The target was a Roadblock/LAMTOR2 domain-containing protein from Flavobacteriaceae.

Target sequence: MIDIEQIKADTGANIVIIVDNYGTIINSTETEYVKNFALMTESAFSMCDALLKDMTNNNLEQLIAKSKESLFIANRLDENSIILITTDNLSKFGLLLKHMNSIKNK

Starting minibinder sequence: MRIEIVMEDGKLIVEVDLDDDEKEAKFKLKVPNTPRSINGGLKLIELISLLAGPNVELKVKPYKDGDYVVFDVVIRKKN

The two are predicted to dock like this:
């Protein structure tokens, strides 16, 4: 079982969301204004997965989008779900990445 | 402005750095000429635009290059 509130506490993430392959929120650390974010993020993951398959023959396991002011990481958890994490605290990027790489729902 | 895209080993990493001295970034995104890859390329460009934030202008010019579609992308800071 994945404890998204513990992940948020450990990493300083703003939002931790688990969504299914249709963009439906399975679990979220926030309840307001996250539905459109979850749908947009799942759509981005799915379309980037299709691109990565065509270009490299690999399934997308991790999508990282990074700027100086924001960080978004989305990981494939299993065949039916992805986990989405965002933060504006880039000083913890390495810690967050280490946590995301250890997360499995298998 | 600097934009990096890395695709390898099941990972897609996009980084946008606005602290660079340059006021614009240009790059070409070359994808297979299939509806799936074209849509993925456009979504990737959209993601880059979201990371860059509201203070940039985005221009995208697609063209075909054999079995590929190339997106010529220009992103420019507004001020």
């Amino acid at each position: 079982m994945i404890d998204i509130e513990q992940i948020k506490a450990d990493t300083g993430a703003n939002i931790v969301i688990i969504v299914d392959n249709y963009g439906t929120i399975i679990n979220s650390t926030e309840t307001e204004y996250v539905k459109n974010f979850a749908l947009m993020t799942e759509s981005a993951f799915s379309m980037c997965d299709a691109l990565l398959k065509d270009m490299t023959n690999n399934n997308l396991e991790q999508l990282i989008a990074k700027s100086k002011e924001s960080l978004f990481i989305a990981n494939r958890l299993d065949e039916n779900s992805i986990i989405l994490i965002t933060t504006d605290n880039l000083s913890k990027f390495g810690l967050l990445l280490k946590h995301m790489n250890s997360i499995k729902n298998k | 402005m600097r934009i990096e895209i890395v695709m390898e080993d099941g990972k897609l990493i996009v980084e946008v750095d606005l602290d660079d001295d340059e006021k614009e970034a240009k790059f070409k995104l070359k994808v297979p000429n299939t509806p799936r890859s074209i849509n993925g390329g456009l979504k990737l460009i959209e993601l880059i635009s979201l990371l860059a934030g509201p203070n940039v202008e985005l221009k995208v010019k697609p063209y075909k290059d054999g079995d590929y579609v190339v997106f010529d992308v220009v992103i420019r800071k507004k001020n």

All structures and binding effects here were computed, and it would take experiments to confirm them.

The first mutant put phenylalanine in place of both Ile13 and Leu51 of the binder, and its predicted affinity was lower than that of the starting design, which remained the baseline. On the binder's second strand, Phe13 kept isoleucine's contact with the target's Ile64 and added Lys66. On the binder's helix, Phe51 reached beyond the target's Ala65 and Lys66 to Ser67 and Ser70. Binder Leu47, however, lost touch with the target's Ala65, so the larger rings may have gained surface at the expense of nearby packing.

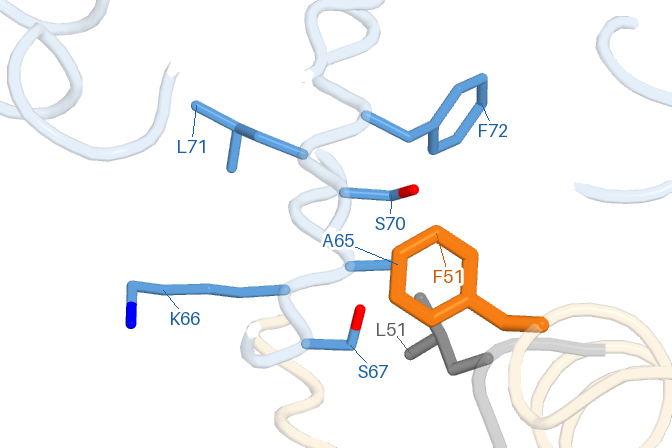
Phenylalanine in place of binder Leu51 near target Ala65, Lys66, Ser67 and Ser70, with the old side chain gray, the new one orange and the target's residues blue. The close-ups each come from a single predicted structure, whose polar contacts are dashed; the text counts only contacts that most of the models share.

With serine in place of Glu15 and phenylalanine in place of Leu51, predicted affinity fell. Glu15, on the second strand, had formed a salt bridge with the target's Lys66, which the short, neutral serine could only rest against. Phe51 this time extended to the target's Leu71 and Phe72. Either the lost charge pair or the bulkier ring could have contributed to the decline.

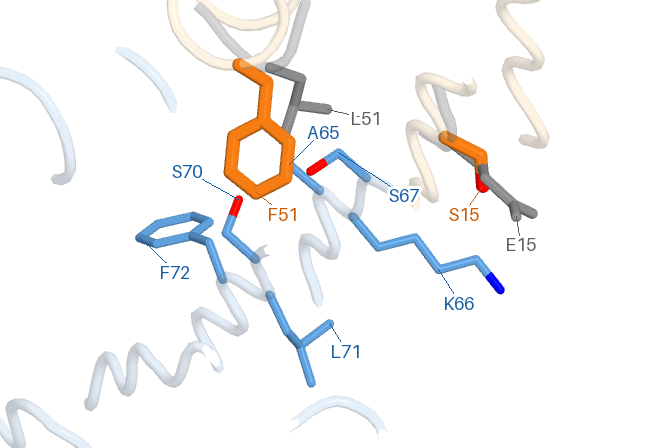
The Leu51 to phenylalanine and Glu15 to serine swaps, with target Ala65, Lys66, Leu71 and Phe72.

Tyrosine in place of both Arg36 and Leu47 gave a much lower predicted affinity, and the binder could no longer be placed reliably on the target. In the baseline, these helix residues did different jobs: Arg36 lay against the target's Ala50 and paired with Asp54, while Leu47 met the target's Leu63 and Ala65. Tyrosine could not supply arginine's charge, and it may have been too large for the leucine's niche.

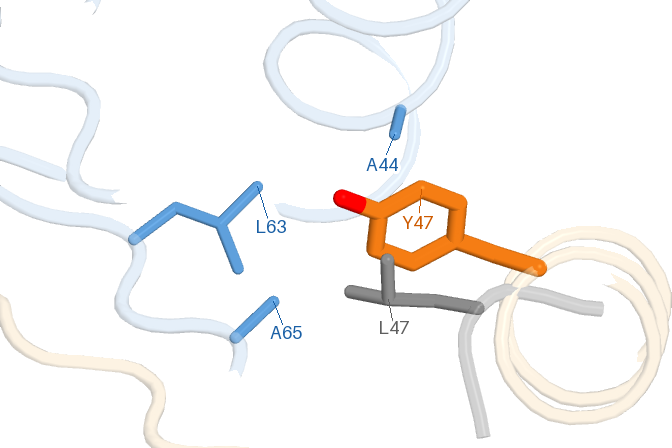
Tyrosine in place of binder Leu47, with target Ala44, Leu63 and Ala65.

Phenylalanine in place of Ile13, together with valine in place of Lys43, raised predicted affinity. Phe13 again covered the target's Ile64 and Lys66. On the helix, Val43 touched the target's Ala44 and Met47 just as lysine had, but without bringing a charge to that nonpolar patch, a plausible advantage. Binder Pro32 also gained contact with the target's Asp54, while binder Leu50 left the target's Met40. Neither swap could be credited alone, and both were carried into the new baseline.

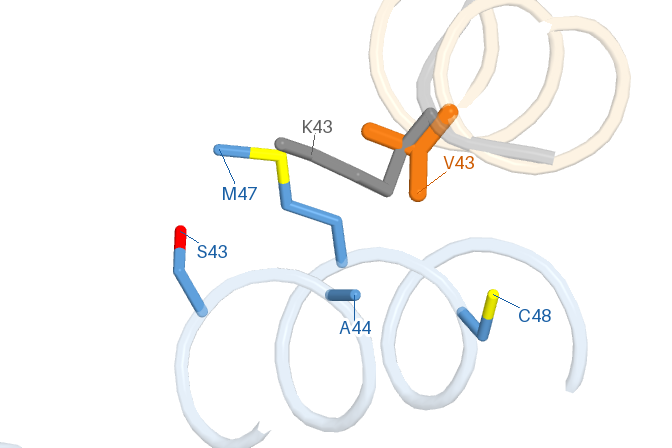
Valine in place of binder Lys43, with target Ser43, Ala44, Met47 and Cys48.

Next came phenylalanine in place of Leu12 and serine in place of Asp19, and predicted affinity dropped sharply. Leu12 had tucked against the target's Cys48 and Leu63 while its backbone hydrogen-bonded to Gln62 and Ile64. The ring preserved all this and also reached the target's Leu51, but binder Pro32 came away from the target's Met55, perhaps a sign of crowding. In the loop after the second strand, Ser19 gave up aspartate's salt bridge with the target's Lys68 and only grazed it.

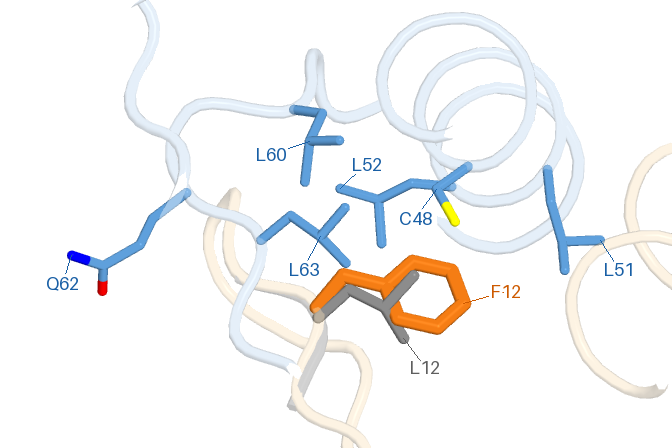
Phenylalanine in place of binder Leu12, with target Cys48, Leu51, Leu52, Leu60, Gln62 and Leu63.

Leucine in place of Lys11 and tyrosine in place of Gly41 left predicted affinity about the same. Lys11, on the second strand, had only brushed the target, whereas leucine settled against its Gln62 and Ile64. On the helix, Tyr41 made as little contact with the target's Leu51 as glycine had. Binder Pro32 again lost the target's Met55. Both positions seemed peripheral, and the baseline stood.

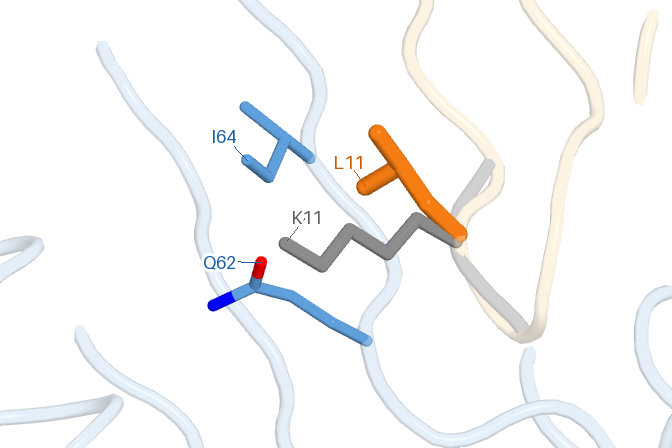
Leucine in place of binder Lys11, with target Gln62 and Ile64.

When tryptophan went in place of Met7 and aspartate in place of Leu12, predicted affinity was far lower and no dependable binding arrangement emerged. Met7, on the first strand, had lain against the target's Leu52 and Met55, where a rigid tryptophan might fit poorly. Aspartate would have put a charge against the target's nonpolar Cys48 and Leu63, which is usually costly.

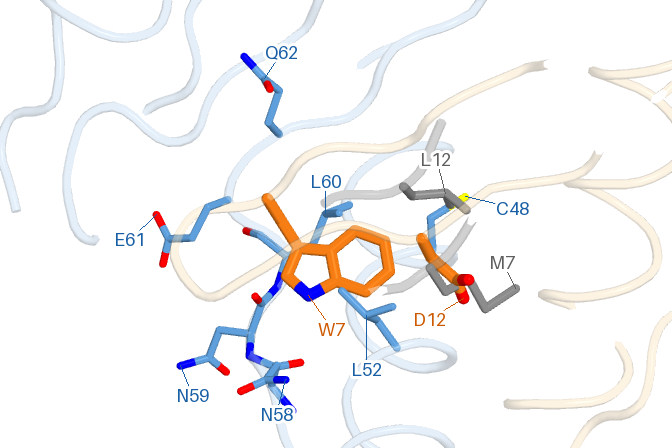
The Met7 to tryptophan and Leu12 to aspartate mutant laid onto the earlier design's pose, with target Cys48, Leu52, Leu60 and Gln62.

Isoleucine in place of Leu12 and alanine in place of Ser37 brought a higher predicted affinity. Ile12 retained the backbone hydrogen bonds and the contacts with the target's Cys48 and Leu63, and it added Leu60. Binder Leu44 now met the target's Cys48 and Leu51, although binder Met7 lost the target's Leu52. Ala37, on the helix, still touched the target's Asp54 but lacked serine's hydrogen bond to it. Isoleucine suits strands and alanine suits helices, so local stability may have helped along with the packing. This mutant became the baseline.

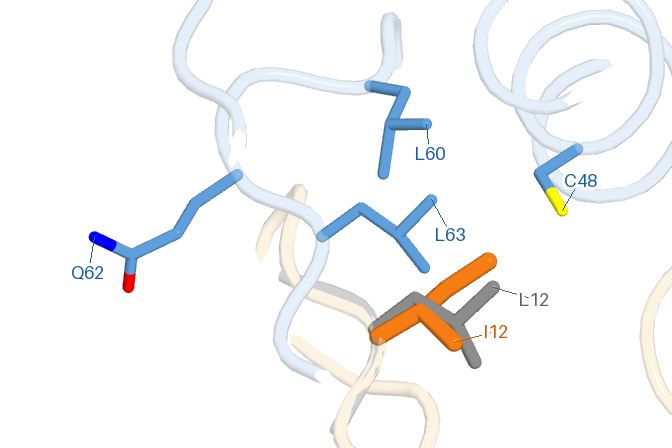
Isoleucine in place of binder Leu12, with target Cys48, Leu60, Gln62 and Leu63.

Glutamate in place of Arg36, combined with phenylalanine in place of Leu51, lowered predicted affinity greatly. Glu36 still touched the target's Ala50, but it set a negative charge beside the target's Asp54, where arginine had made a salt bridge. Phe51 spread onto the target's Ser67, Ser70 and Phe72. Turning an attraction into a repulsion was the likelier cause of so large a fall.

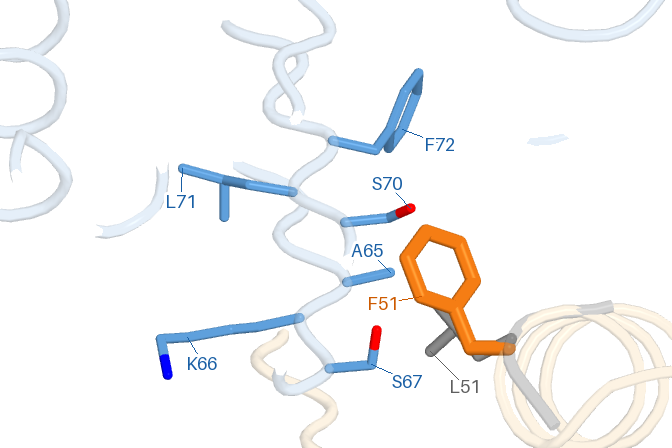
Phenylalanine in place of binder Leu51, with target Ala65, Lys66, Ser67, Ser70 and Phe72.

For leucine in place of Ile12 and serine in place of Glu15, predicted affinity was lower. Restoring leucine undid the contact with the target's Leu60, and binder Leu44 withdrew from the target's Cys48 and Leu51, though binder Met7 and Leu47 recovered earlier contacts. Ser15 lost the salt bridge and scarcely reached the target's Lys66. The reversal in packing suggested that isoleucine helped seat the binder's helix, but the second swap prevented a clean assignment.

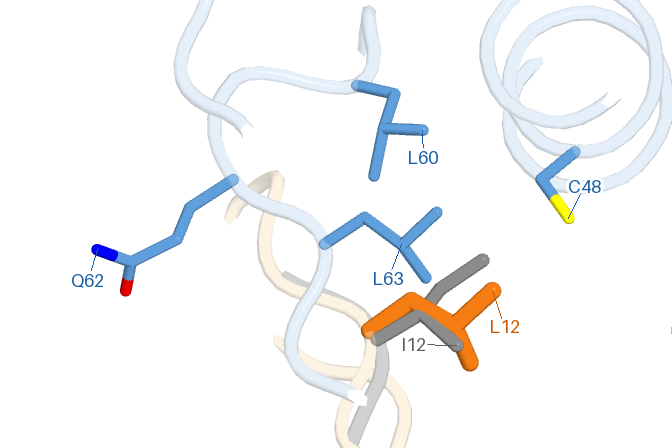
Leucine in place of binder Ile12, with target Cys48, Leu60, Gln62 and Leu63.

Serine in place of Ala37 and phenylalanine in place of Leu51 made no appreciable difference to predicted affinity, and neither was kept. Ser37 recovered its hydrogen bond to the target's Asp54, and Phe51 added the target's Ser70 and Phe72 to leucine's contacts. Unless the two effects cancelled, position 37 accepted either small residue, and the ring at 51 was tolerated without being useful.

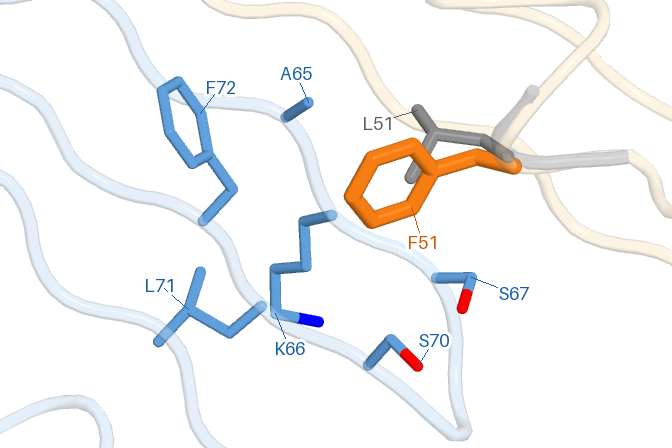
Phenylalanine in place of binder Leu51, with target Ala65, Lys66, Ser70 and Phe72.

A mutant with proline in place of Val43 and phenylalanine in place of Leu51 had far lower predicted affinity, and its position on the target was uncertain. Since Phe51 had just been tolerated, suspicion fell on the proline. Lacking a backbone amide hydrogen, it could have distorted the helix just where valine had faced the target's Ala44 and Met47.

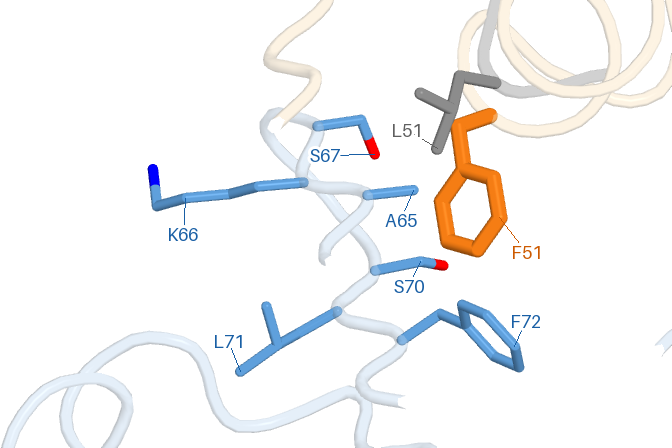
Phenylalanine in place of binder Leu51, with target Ala65, Lys66, Ser67, Ser70, Leu71 and Phe72.

Glutamine in place of Glu15 and tryptophan in place of Val16 sent predicted affinity steeply down. Gln15 traded the salt bridge with the target's Lys66 for a hydrogen bond, while Trp16 kept valine's backbone bond to that residue. Elsewhere, binder Asp19 lost the target's Lys68 and binder Ala37 lost the target's Asp54, though binder Met7 gained the target's Leu51. Such scattered changes suggested that the binder had shifted, possibly to accommodate the tryptophan.

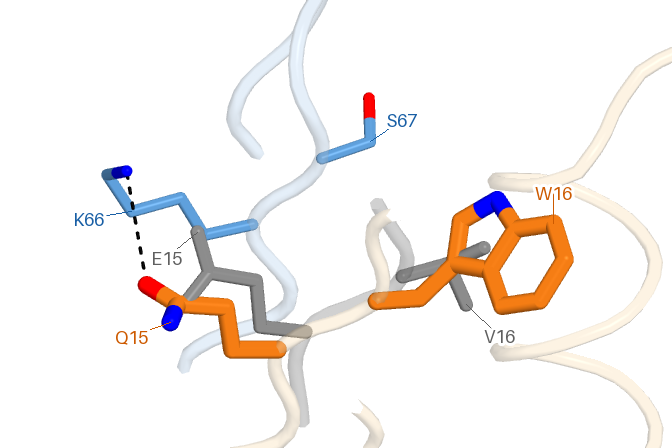
The Val16 to tryptophan and Glu15 to glutamine swaps, with target Lys66 and Ser67.

With tryptophan in place of both Val14 and Asp19, predicted affinity was much lower, and the modelled complex was too uncertain to show contacts. Val14 had sat in the middle of the strand pairing, its backbone bonded to the target's Ile64 and Lys66. So large a side chain there might have forced the strands apart. Trp19 also removed the charge that had paired with the target's Lys68.

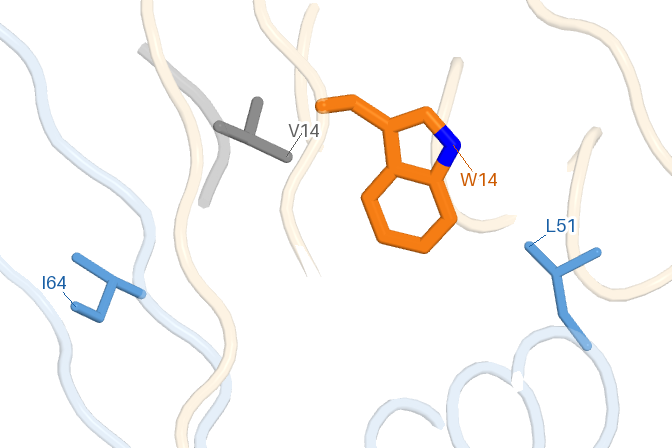
Tryptophan in place of binder Val14, laid onto the earlier design's pose, with target Leu51 and Ile64.

Glutamine in place of Gly10 and phenylalanine in place of Gly40 caused a large fall in predicted affinity, with no trustworthy placement of the binder. Gly10, in the loop before the second strand, had made backbone hydrogen bonds to the target's Glu61 and Gln62, perhaps using a conformation that glycine adopts most easily. Gly40, on the helix, had lightly touched the target's Met47 and Leu51, and there may have been no room for a ring.

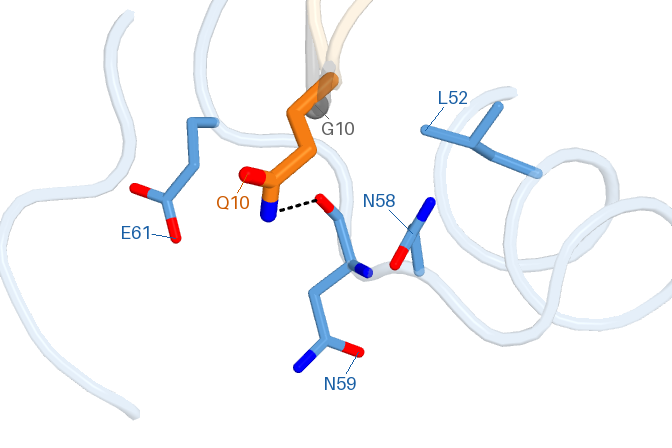
Glutamine in place of binder Gly10, with target Leu52, Asn58, Asn59 and Glu61.

Phenylalanine in place of Leu47 and isoleucine in place of Leu51 reduced predicted affinity severely and left the docking unresolved. The leucines had lain against the target's strand, Leu47 at Leu63 and Leu51 at Ala65 and Lys66. Both replacements were hydrophobic, so shape was the probable problem. Position 47 had now received an aromatic residue in two mutants that fared badly, though never alone.

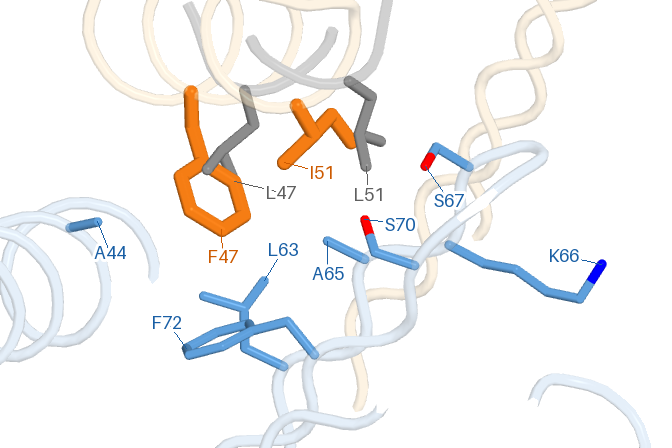
The Leu51 to isoleucine and Leu47 to phenylalanine swaps, with target Leu63, Ala65, Lys66 and Phe72.

For histidine in place of Glu15 and glutamate in place of Leu51, predicted affinity came out far lower, again without a convincing complex. Histidine could not reproduce glutamate's salt bridge with the target's Lys66. Glu51 would have brought a charge to the spot where leucine had covered the target's Ala65, and the cost of stripping water from it may have outweighed any attraction to Lys66.

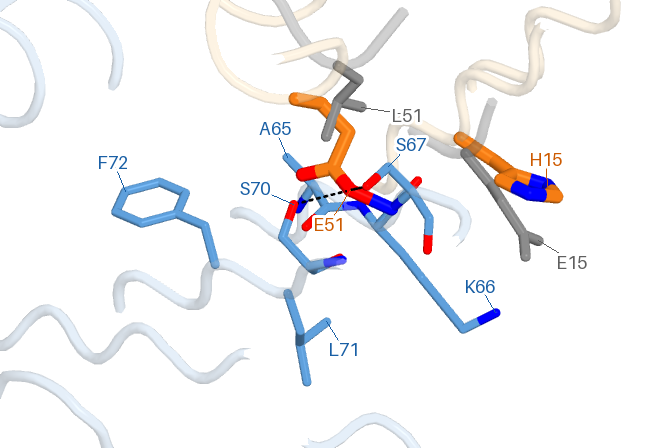
The Leu51 to glutamate and Glu15 to histidine swaps, with target Ala65, Lys66, Ser70 and Phe72.

Arginine in place of Phe13 and glutamate in place of Asp19 left predicted affinity essentially unchanged, so the baseline was retained. Arg13 still lay along the target's Ile64 but no longer touched Lys66. Glu19 made no lasting contact, and binder Asp17 met the target's Lys68 instead. Neither the ring at 13 nor the salt bridge from 19 appeared essential, which made Phe12 the stronger suspect in the earlier mutant that paired it with Ser19.

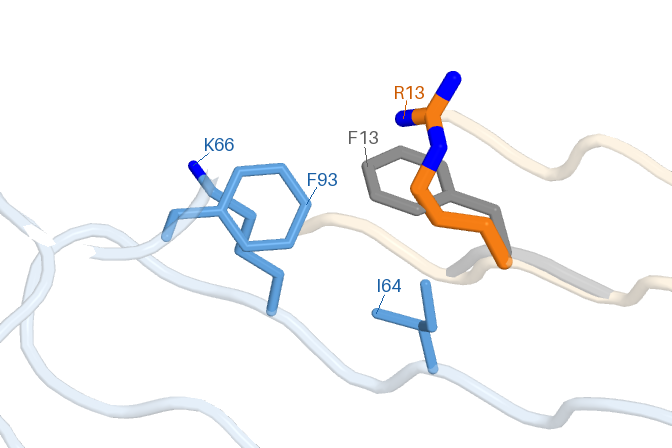
Arginine in place of binder Phe13, with target Ile64, Lys66 and Phe93.

With methionine in place of Lys11 and serine in place of Glu15, predicted affinity held about level, and the swaps were not adopted. Like lysine, Met11 only skimmed the target's Leu52, Leu60 and Gln62, adding a faint touch on Ile64. Ser15 lost the salt bridge to the target's Lys66, and binder Asp19 lost its own to the target's Lys68, which binder Asp17 now contacted. Since serine was tolerated here, the earlier decline with Leu12 and Ser15 probably owed more to the loss of isoleucine.

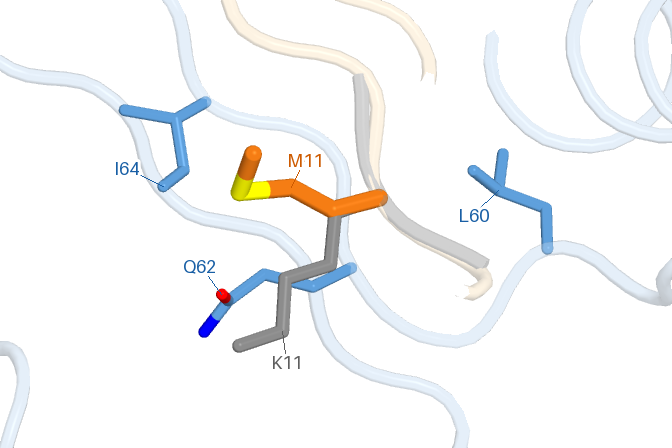
Methionine in place of binder Lys11, with target Leu60, Gln62 and Ile64.

The best design overall carried isoleucine in place of Leu12, phenylalanine in place of Ile13, alanine in place of Ser37 and valine in place of Lys43. Its interface was modelled with confidence, and its predicted affinity was much higher than at the start.

Final sequence: MRIEIVMEDGKIFVEVDLDDDEKEAKFKLKVPNTPRAINGGLVLIELISLLAGPNVELKVKPYKDGDYVVFDVVIRKKN

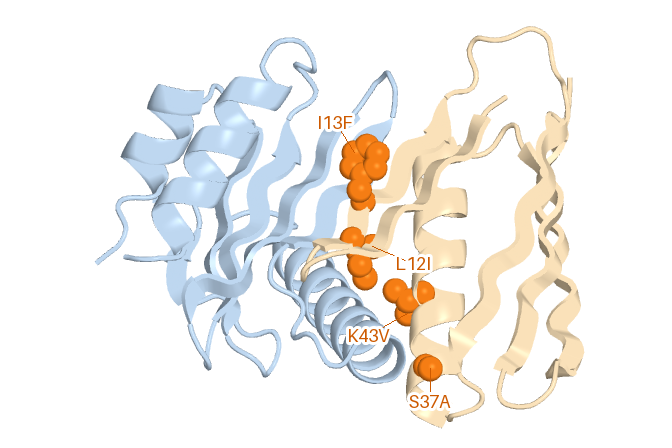
The final complex, with the target pale blue, the binder pale orange and the side chains that differ from the start shown as orange spheres.

For this target, the predictions favored a binder that paired a strand with the target's Glu61 to Lys66 stretch, through the backbones of Gly10, Ile12, Val14 and Val16, and covered the adjacent nonpolar surface with a helix. Moderately sized aliphatic side chains did best. Isoleucine at 12 fitted the target's Cys48, Leu60 and Leu63, valine at 43 faced its Ala44 and Met47, and leucines at 44, 47 and 51 extended the packing to its Ala65 and Lys66. Around the target's Asp54, the models favored arginine at 36, a hydrogen bond from Thr34 and a small residue at 37. Positions 11 and 13 were more forgiving, and the salt bridges from Glu15 and Asp19 appeared dispensable in some settings.

Because the swaps came in pairs, the cautions were inferences. The predictions argued against negative charge at 12, 36 or 51, proline at 43, and aromatic bulk at 12, 14, 16 or 47, and they supported leaving Met7, Gly10 and Gly40 alone. Phenylalanine at 51 could reach more of the target, but no mutant carrying it gained in predicted affinity.